Scientist: The target is coenzyme PQQ synthesis protein D (PqqD) from Micrococcaceae, and the binder is an antibody Fv, numbered sequentially along each chain.

Target: MRKNTTRTVEAGDVFQPSPKITFNVDDDGVTVFDARGGTYWRGNATAADVMAAIEQNLQVGDVVDKISESYGVDPHRVRRDVHALIGELQQSGIIRRVSL

Starting design: VH: DVQLQESGPSLVKPSQTLSLTCSVTGDFSISPMWSWIRKFPGNRLEYMGYVLGKEEKDYNPSLKSRISITRDTSKNQYYLDLNSVTTEDTATYYCANTGRGYWGQGTLVTVSA VL: DIVLTQSPATLSVTPGNSVSLSCRASQSVDSYLHWYQQKSHESPRLLIKFAKTLESGIPSRFSGSGSGTDFTLSINSVETEDFGMYFCQQGYDSPWTFGGGTKLEIK

Predicted complex (target, then binder):
């Protein structure tokens, strides 16, 4: 019987917000609720920018580039933090990988 | 539509500074990252470095103290200065935004006594 | 520096046949591996980004696969406009580097 596994976040991956997740963006960041279970997650302004890019169906590598450009920081330095954040959001069920 | 055009001398003498300009026109002129790449005789490509925003720069270590990449955002121009050139710096030079797939036409620079 | 080794150096093919071009990285680049085509007297053209994703306007006969260190560009049913140089490029670590290229030529 096959186990469910979480695959690592790769540059070519595309993610979308999970169904039934509600987002509230304010000046300082993003707050996330699961509409059924009351799941709560709070992220900073960078997390809000990453969520916005995910809603645009950007590949993870393009999210890294967009954050790098927005903050004027080399993409190779931003990469680790963005990949880790996306992995955290996936593990928390806030976003899901898009097939294809 | 986006267009990049390299300009500068086609012949430079050894020990001089090679100076090139990249002029950008079109809808993405506000992109903060621009790079220089060169292609040697024999089809070898070398990433030289880039400028990002006002202060962030990344140079290929093989060129370290010889290279300067700068920008003038009011003119949508990006500049390459390569000091102390030798005949081994003979190449076609491109400006590019490689992450978005935009490249200039390239300009051949020959370093010869 | 991450070294990208492309093989074969030259590939002769009759139009209509399919080919695969290899790129091997000296260390993992995740999927930060891109493929370019460069024809004579032209600038490089981005074909594939992040190992697998076809750029807009690139024919579907091109495809990419791989992750980590081993990558492949495949061309189904090569057409006459496909002849030229193919380069892989890694955008994982500074300095960003290119492979030595594969020349695709008519047999």
């Amino acid at each position: 019987m096959r186990k469910n596994t979480t695959r690592t976040v790769e540059a070519g991956d595309v993610f979308q917000p999970s169904p039934k997740i509600t987002f509230n963006v304010d000046d300082d960041g993003v707050t996330v609720f699961d509409a059924r279970g009351g799941t709560y997650w709070r992220g900073n302004a960078t997390a809000a920018d990453v969520m916005a890019a995910i809603e645009q169906n950007l590949q993870v590598g393009d999210v890294v580039d967009k954050i790098s450009e927005s903050y004027g920081v080399d993409p190779h330095r931003v990469r680790r933090d963005v990949h880790a954040l996306i992995g955290e959001l996936q593990q928390s069920g806030i976003i899901r990988r898009v097939s294809l | 539509d986006v267009q990049l055009q390299e300009s500068g001398p086609s012949l430079v003498k050894p020990s001089q500074t090679l100076s090139l300009t990249c002029s950008v026109t079109g809808d993405f002129s506000i992109s903060p990252m621009w790079s220089w790449i060169r292609k040697f005789p024999g089809n070898r490509l070398e990433y030289m470095g880039y400028v990002l925003g006002k202060e962030e720069k990344d140079y290929n270590p093989s060129l370290k103290s010889r290279i300067s990449i700068t920008r003038d955002t009011s003119k949508n121009q990006y500049y390459l200065d390569l000091n102390s050139v030798t005949t081994e710096d003979t190449a076609t030079y491109y400006c590019a935004n490689t992450g978005r797939g935009y490249w200039g036409q390239g300009t051949l620079v020959t370093v010869s006594a | 520096d991450i070294v990208l080794t492309q093989s074969p150096a030259t590939l002769s093919v009759t139009p209509g046949n399919s080919v695969s071009l290899s790129c091997r990285a000296s260390q993992s680049v995740d999927s930060y591996l891109h493929w370019y085509q460069q024809k004579s007297h032209e600038s490089p053209r981005l074909l594939i980004k992040f190992a697998k994703t076809l750029e807009s306007g690139i024919p579907s006969r091109f495809s990419g696969s791989g992750s980590g260190t081993d990558f492949t560009l495949s061309i189904n049913s090569v057409e006459t406009e496909d002849f030229g140089m193919y380069f892989c490029q890694q955008g994982y670590d500074s300095p960003w580097t290119f492979g030595g290229g594969t020349k695709l030529e008519i047999k």

How does it sit?

Colleague: The heavy chain covers the target from Glu69 through the Gly72–Asp74 loop to Pro75. The light chain meets target Glu10, Ala11, Gln59, Gly61 and Asp62, plus the helix bearing His76, Arg79 and His83. Salt bridges join heavy Arg100 to target Glu69, heavy Glu56 to Arg77, light Lys49 to Asp62 and light Asp93 to Arg79. All structures and binding changes here are computational predictions, not observations.

Scientist: What do heavy Leu52Gln in CDR-H2 and light Phe50Trp in CDR-L2 do?

Colleague: Predicted binding is stronger, so this mutant becomes the incumbent, the best design so far. Heavy Leu52 lies against target Gly72 and Val73; glutamine keeps Gly72 and hydrogen-bonds to Ser68's side chain and backbone. Light Trp50 retains phenylalanine's contacts, reaches target Asp65 and hydrogen-bonds to Asp62. Both add polar bonds, plausibly offsetting the lost heavy Glu56 salt bridge, but their contributions cannot be separated.

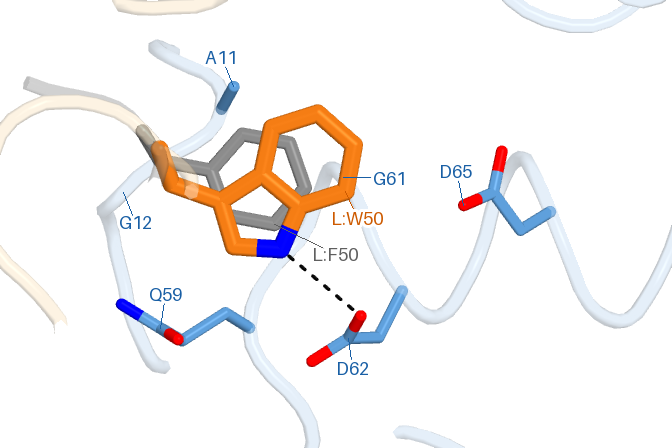
Light Phe50Trp near target Gln59, Asp62 and Asp65, with the old side chain gray, the new one orange and target residues blue. Only one of the repeated predictions is pictured each time, with dashes for its possible hydrogen bonds; only those that persist from model to model count as bonds in the text.

Scientist: How about light Asp93Gln and Ser94Arg, in CDR-L3?

Colleague: They are expected to hurt badly, and no reliable pose emerges. In the incumbent, light Asp93 pairs with target Arg79, and light Ser94 makes a backbone hydrogen bond with His76. Removing an acid and adding a base probably suits this arginine-bearing helix poorly.

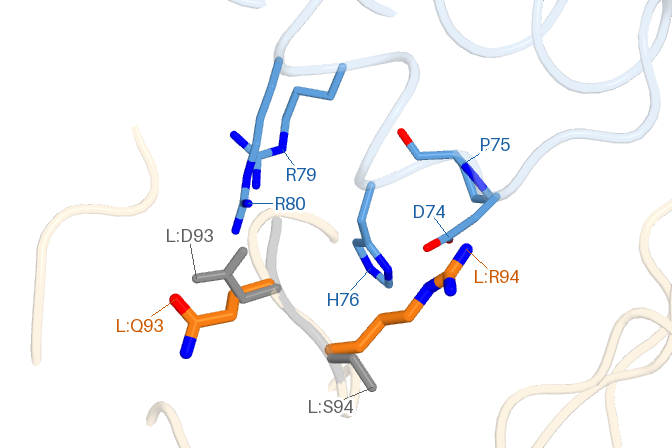
Light Asp93Gln and Ser94Arg, overlaid on the incumbent's pose near target His76, Arg79 and Arg80.

Scientist: And heavy Tyr50Leu in CDR-H2 with light Trp50Tyr?

Colleague: Predicted binding is essentially unchanged, so the incumbent stays. Heavy Tyr50 hydrogen-bonds to target Asp74, whereas leucine finds no consistent partner. Light Tyr50 trades target Asp65 for Gly12 and bonds to both backbone and side chain of Asp62. The light Asp93 salt bridge also disappears, so gains and losses may cancel.

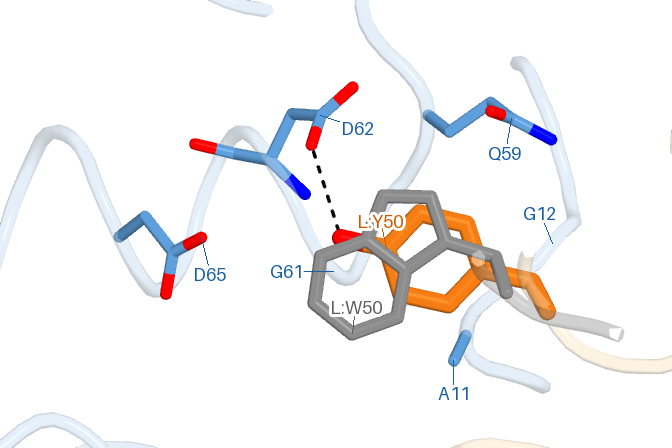
Light Trp50Tyr beside target Gly12, Asp62 and Asp65.

Scientist: What about light Ser31Asn in CDR-L1 with light Ser94Gly?

Colleague: Predicted binding is far weaker, with the placement uncertain. Light Ser31 bonds to target Glu10 and touches Ala11, where asparagine may be too bulky. Glycine could loosen the backbone that bonds to target His76. Either might be responsible.

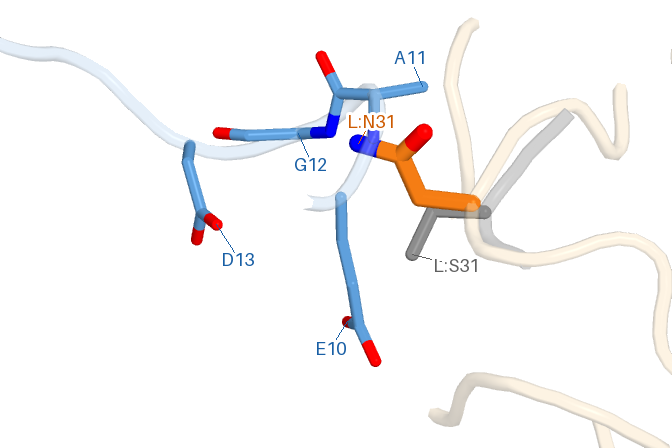
Light Ser31Asn, overlaid on the incumbent's pose near target Glu10 and Ala11.

Scientist: Take heavy Ser29Ala in CDR-H1 with light Thr53Ile in CDR-L2.

Colleague: That pair is expected to hurt greatly. Each mutation removes a hydroxyl from a hydrogen-bonding residue: heavy Ser29 partners target Glu69, and light Thr53 partners Gln59. Losing those bonds may matter, though the mutant has no dependable pose to inspect.

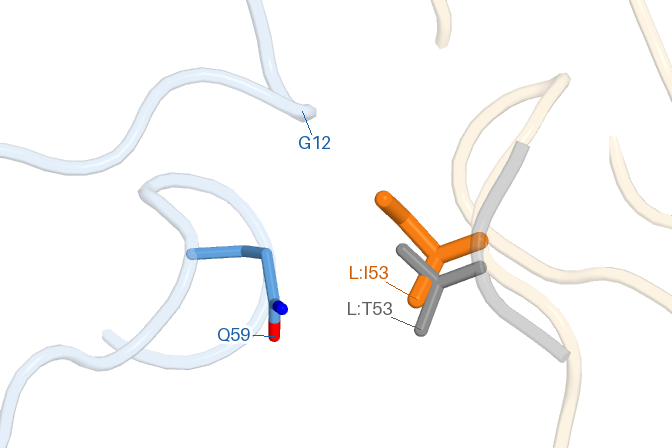
Light Thr53Ile beside target Gly12 and Gln59.

Scientist: What does light Tyr92Ser, in CDR-L3, do alone?

Colleague: It makes predicted binding much weaker and leaves the docking unresolved. Light Tyr92 rests against target Arg79 and forms a backbone hydrogen bond with it. Serine could still make that bond, so the likelier loss is the large side chain lying along the arginine.

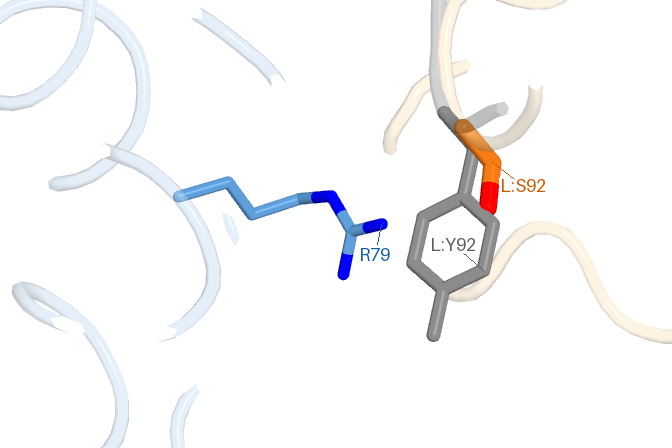
Light Tyr92Ser, overlaid on the incumbent's pose beside target Arg79.

Scientist: And light Tyr92Glu together with heavy Ser29Ala?

Colleague: These are expected to hurt severely, and the complex is poorly defined. Glutamate could in principle pair with target Arg79, but it lacks tyrosine's broad face. Heavy Ala29 also gives up the hydroxyl bonded to target Glu69, so the cause is ambiguous.

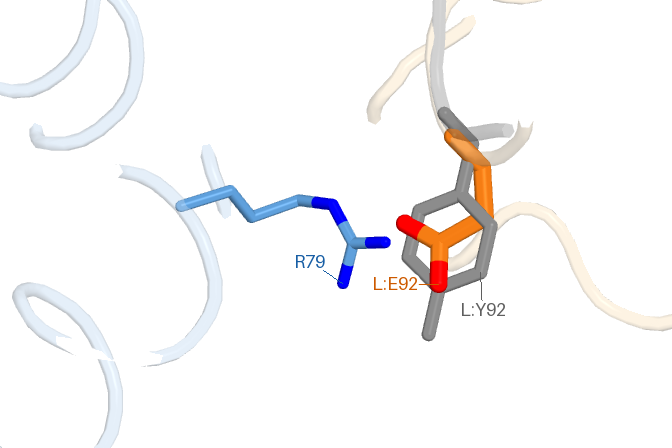
Light Tyr92Glu, overlaid on the incumbent's pose beside target Arg79.

Scientist: How does light Ser31Ala fare?

Colleague: It is expected to help, and it joins the incumbent. Alanine loses serine's hydrogen bond to target Glu10 but still touches Ala11, while neighboring light Tyr32 regains a contact with target Gly61. I infer that a snug fit matters more here than that bond.

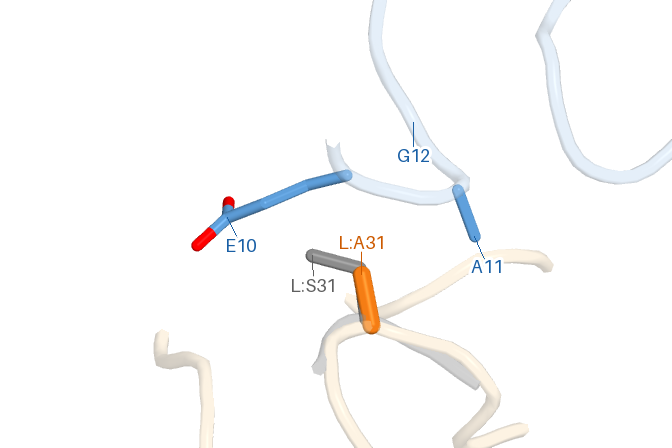
Light Ser31Ala beside target Glu10, Ala11 and Gly12.

Scientist: What of heavy Glu56Asn in CDR-H2 with light Tyr32Phe in CDR-L1?

Colleague: Predicted binding is far weaker, without a trustworthy pose. Heavy Glu56 lies along target Gly72–Asp74, and asparagine should relieve its repulsion with Asp74. Light Tyr32 nestles among target Ala11, Gly61, Arg79 and His83, hydrogen-bonding to the histidine. Phenylalanine's missing hydroxyl is therefore a suspect, though not an isolated one.

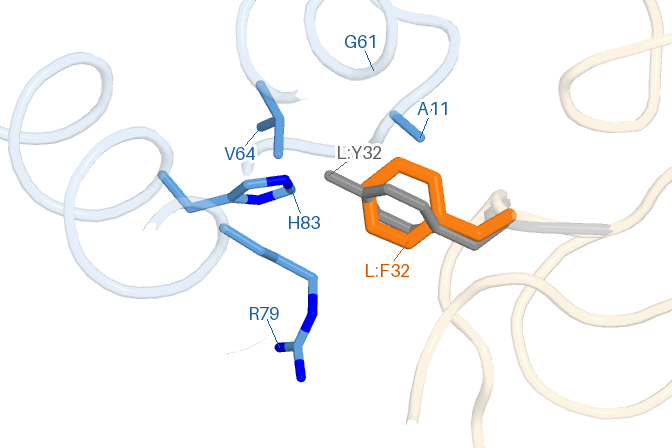
Light Tyr32Phe, overlaid on the incumbent's pose near target Gly61, Arg79 and His83.

Scientist: Suppose the mutations are light Trp50Asn and Thr53Ser.

Colleague: They are expected to hurt a great deal, and the binding mode becomes unclear. Light Trp50 spans target Ala11, Gln59, Gly61, Asp62 and Asp65, while light Thr53 leans on Gln59. Both replacements can hydrogen-bond, but they probably cover too little of that surface.

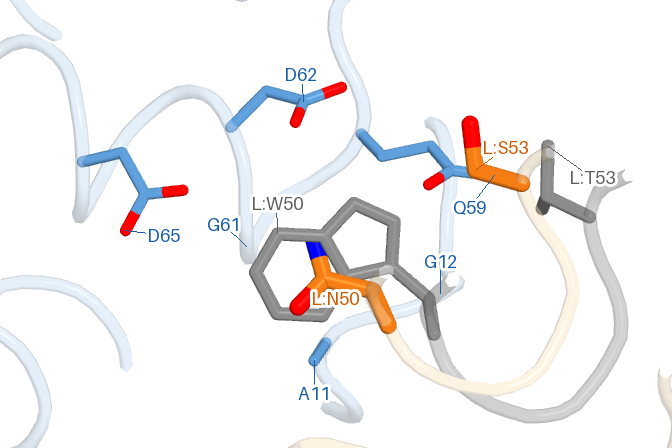
Light Trp50Asn and Thr53Ser near target Gln59, Asp62 and Asp65.

Scientist: And light Asp30Asn in CDR-L1 with light Tyr92Gln?

Colleague: Predicted binding is much weaker, with no settled arrangement. Light Asp30 bonds to the backbone of target Ala11 but sits near acidic Glu10, so neutralizing it looks chemically harmless. Glutamine, however, removes the ring against target Arg79, which may be the greater cost, as the serine mutant suggests.

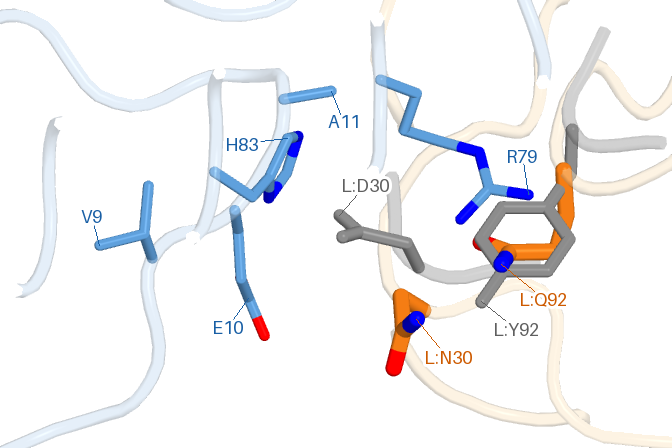
Light Asp30Asn and Tyr92Gln, overlaid on the incumbent's pose near target Glu10, Ala11 and Arg79.

Scientist: How about heavy Ser31His in CDR-H1 with light Tyr32Ile?

Colleague: Expect them to hurt heavily; the model cannot place this mutant with confidence. Heavy Ser31 only grazes target Glu69, and histidine adds bulk there. Isoleucine has neither light Tyr32's flat ring nor its hydroxyl for target His83, which seems the more obvious loss.

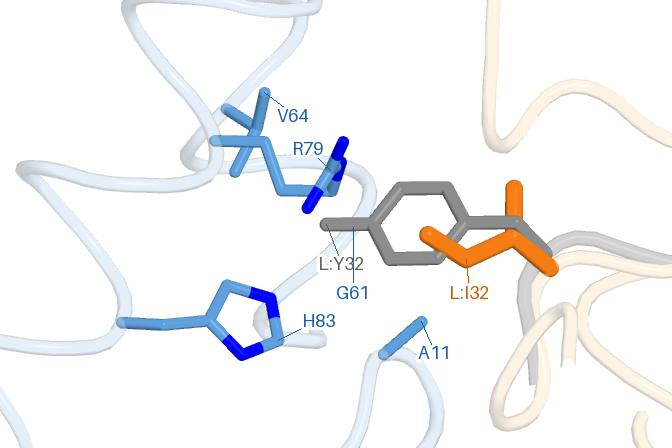
Light Tyr32Ile, overlaid on the incumbent's pose near target Gly61, Arg79 and His83.

Scientist: What happens with heavy Tyr50Phe and Glu56Phe?

Colleague: Predicted binding is far stronger, and the incumbent takes both. Heavy Tyr50 by now merely brushes target Asp74 and Pro75, whereas phenylalanine settles against Pro75 and His76. Heavy Phe56 covers target Val73, Asp74 and Pro75 without glutamate's repulsion, while light Trp96 leaves Pro75. Aromatic faces pack well against proline, which, along with the charge relief, plausibly explains the pair's gain.

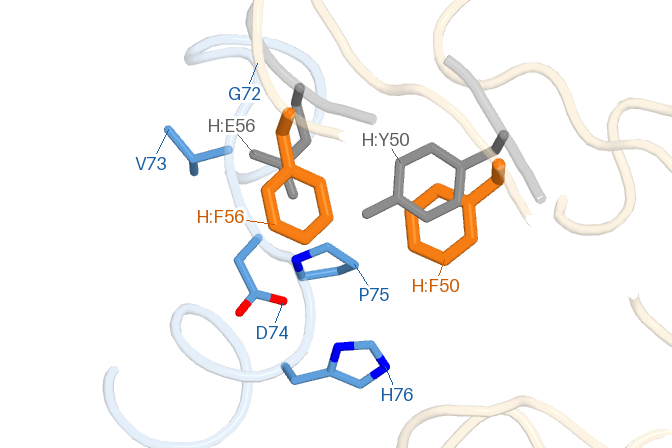
Heavy Tyr50Phe and Glu56Phe beside target Val73, Asp74, Pro75 and His76.

Scientist: And light Tyr32Pro with light Thr53Trp?

Colleague: The combination is expected to hurt badly and gives no convincing pose. Proline removes the ring and the bond to target His83, and may distort CDR-L1. Tryptophan replaces the small side chain bonded to target Gln59 and could crowd it.

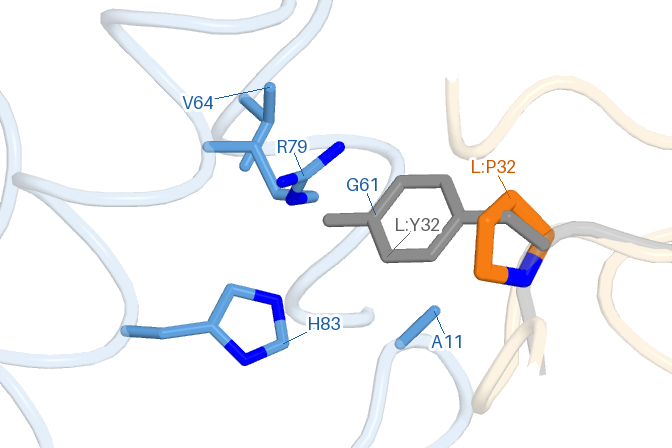
Light Tyr32Pro, overlaid on the incumbent's pose near target Ala11, Arg79 and His83.

Scientist: What about heavy Phe56Pro with heavy Arg100Tyr, in CDR-H3?

Colleague: Predicted binding is much weaker. Proline keeps no lasting hold on target Val73–Pro75, and tyrosine only skims Glu69, where arginine makes a salt bridge. Heavy Phe50 and light Trp96 also lose target His76, so the damage appears to spread beyond the mutated sites.

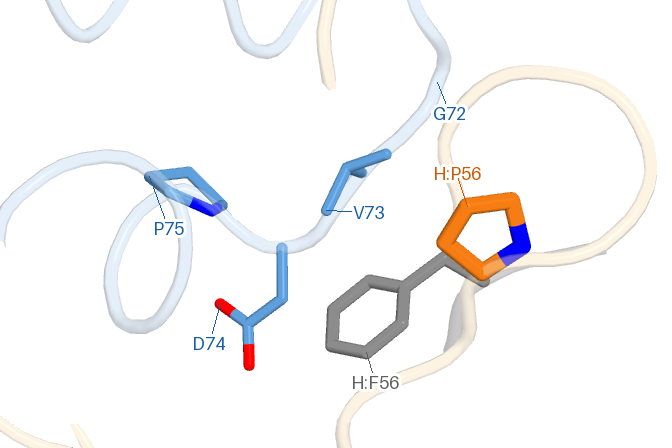
Heavy Phe56Pro beside target Val73, Asp74 and Pro75.

Scientist: How do heavy Gln52Asn and light Trp50Ser fare?

Colleague: They are expected to hurt sharply, leaving the pose in doubt. Heavy Gln52 now bonds to target Ser68 and the Val73 backbone, and the shorter asparagine may not reach both. Serine forfeits most of tryptophan's surface around target Asp62.

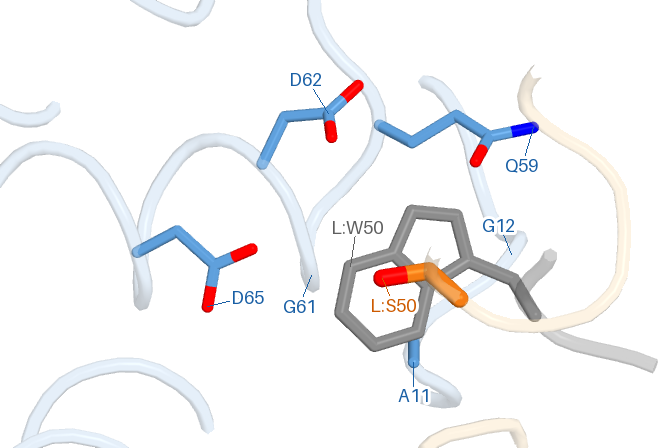
Light Trp50Ser near target Gln59, Asp62 and Asp65.

Scientist: And heavy Phe56Leu by itself?

Colleague: Predicted binding is far weaker. Leucine keeps target Val73 and Asp74 but misses Pro75. Heavy Met33 picks up that proline, yet heavy Phe50 loses target His76 and heavy Pro32 loses Glu69. This single mutation suggests that hydrophobicity is not enough, and that the ring's shape and reach matter.

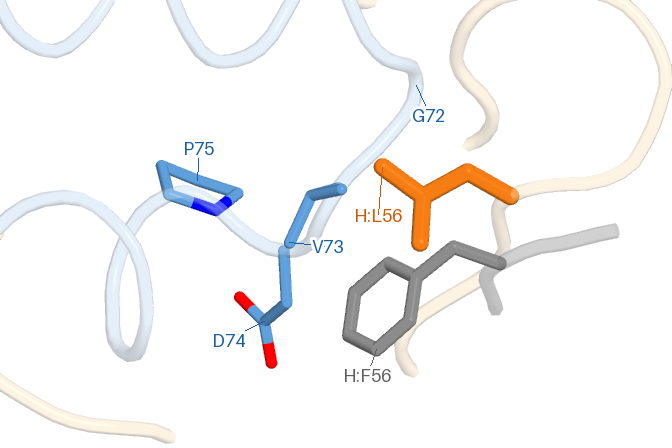
Heavy Phe56Leu beside target Val73, Asp74 and Pro75.

Scientist: What do heavy Phe56Tyr and light Tyr92Arg do?

Colleague: They are expected to hurt, though less drastically. Heavy Tyr56 gains a hydrogen bond to target Asp74 but loses Pro75. Light Arg92 keeps the backbone bond and contact with target Arg79, perhaps through its long, flat-ended side chain, but brings like charges together. Either could account for the decline.

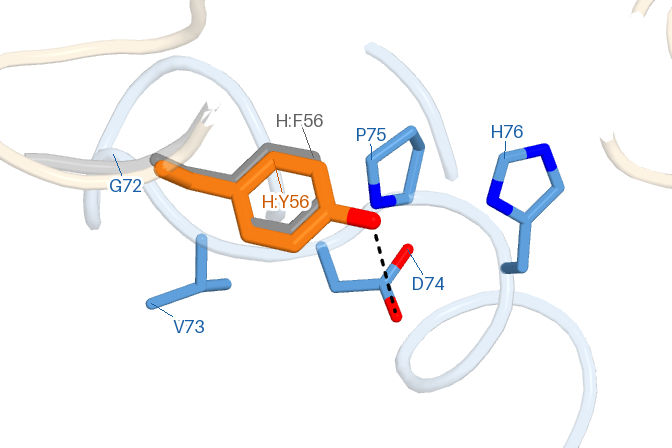
Heavy Phe56Tyr beside target Asp74, Pro75 and His76.

Scientist: Which design is best overall?

Colleague: The incumbent, carrying heavy Tyr50Phe, Leu52Gln and Glu56Phe, and light Ser31Ala and Phe50Trp. Its predicted binding is far stronger than the starting design's, and its interface is confidently modelled.

Final design: VH: DVQLQESGPSLVKPSQTLSLTCSVTGDFSISPMWSWIRKFPGNRLEYMGFVQGKEFKDYNPSLKSRISITRDTSKNQYYLDLNSVTTEDTATYYCANTGRGYWGQGTLVTVSA VL: DIVLTQSPATLSVTPGNSVSLSCRASQSVDAYLHWYQQKSHESPRLLIKWAKTLESGIPSRFSGSGSGTDFTLSINSVETEDFGMYFCQQGYDSPWTFGGGTKLEIK

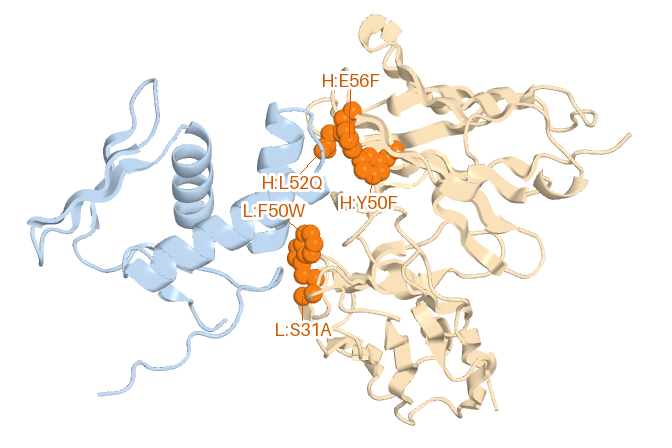
The final complex, with the target pale blue, the binder pale orange and side chains that differ from the start as orange spheres.

Scientist: So what does this target want from a binder?

Colleague: The predictions favor broad rings supported by well-placed polar groups. On the heavy chain, that means phenylalanines at 50 and 56 around target Pro75, glutamine at 52 for Ser68, and arginine at 100 for Glu69. On the light chain, they favor alanine at 31 against target Ala11, a large hydrogen-bonding aromatic at 50 for Asp62, threonine at 53 for Gln59, tyrosine at 32 for His83, and tyrosine at 92 with aspartate at 93 for Arg79.

They disfavor shrinking those rings, and probably also placing an acid beside target Asp74 or a base near Arg79. The clearest evidence concerns heavy 56 and light 31 and 92, each mutated alone; the other preferences rest on paired mutations and modelled contacts.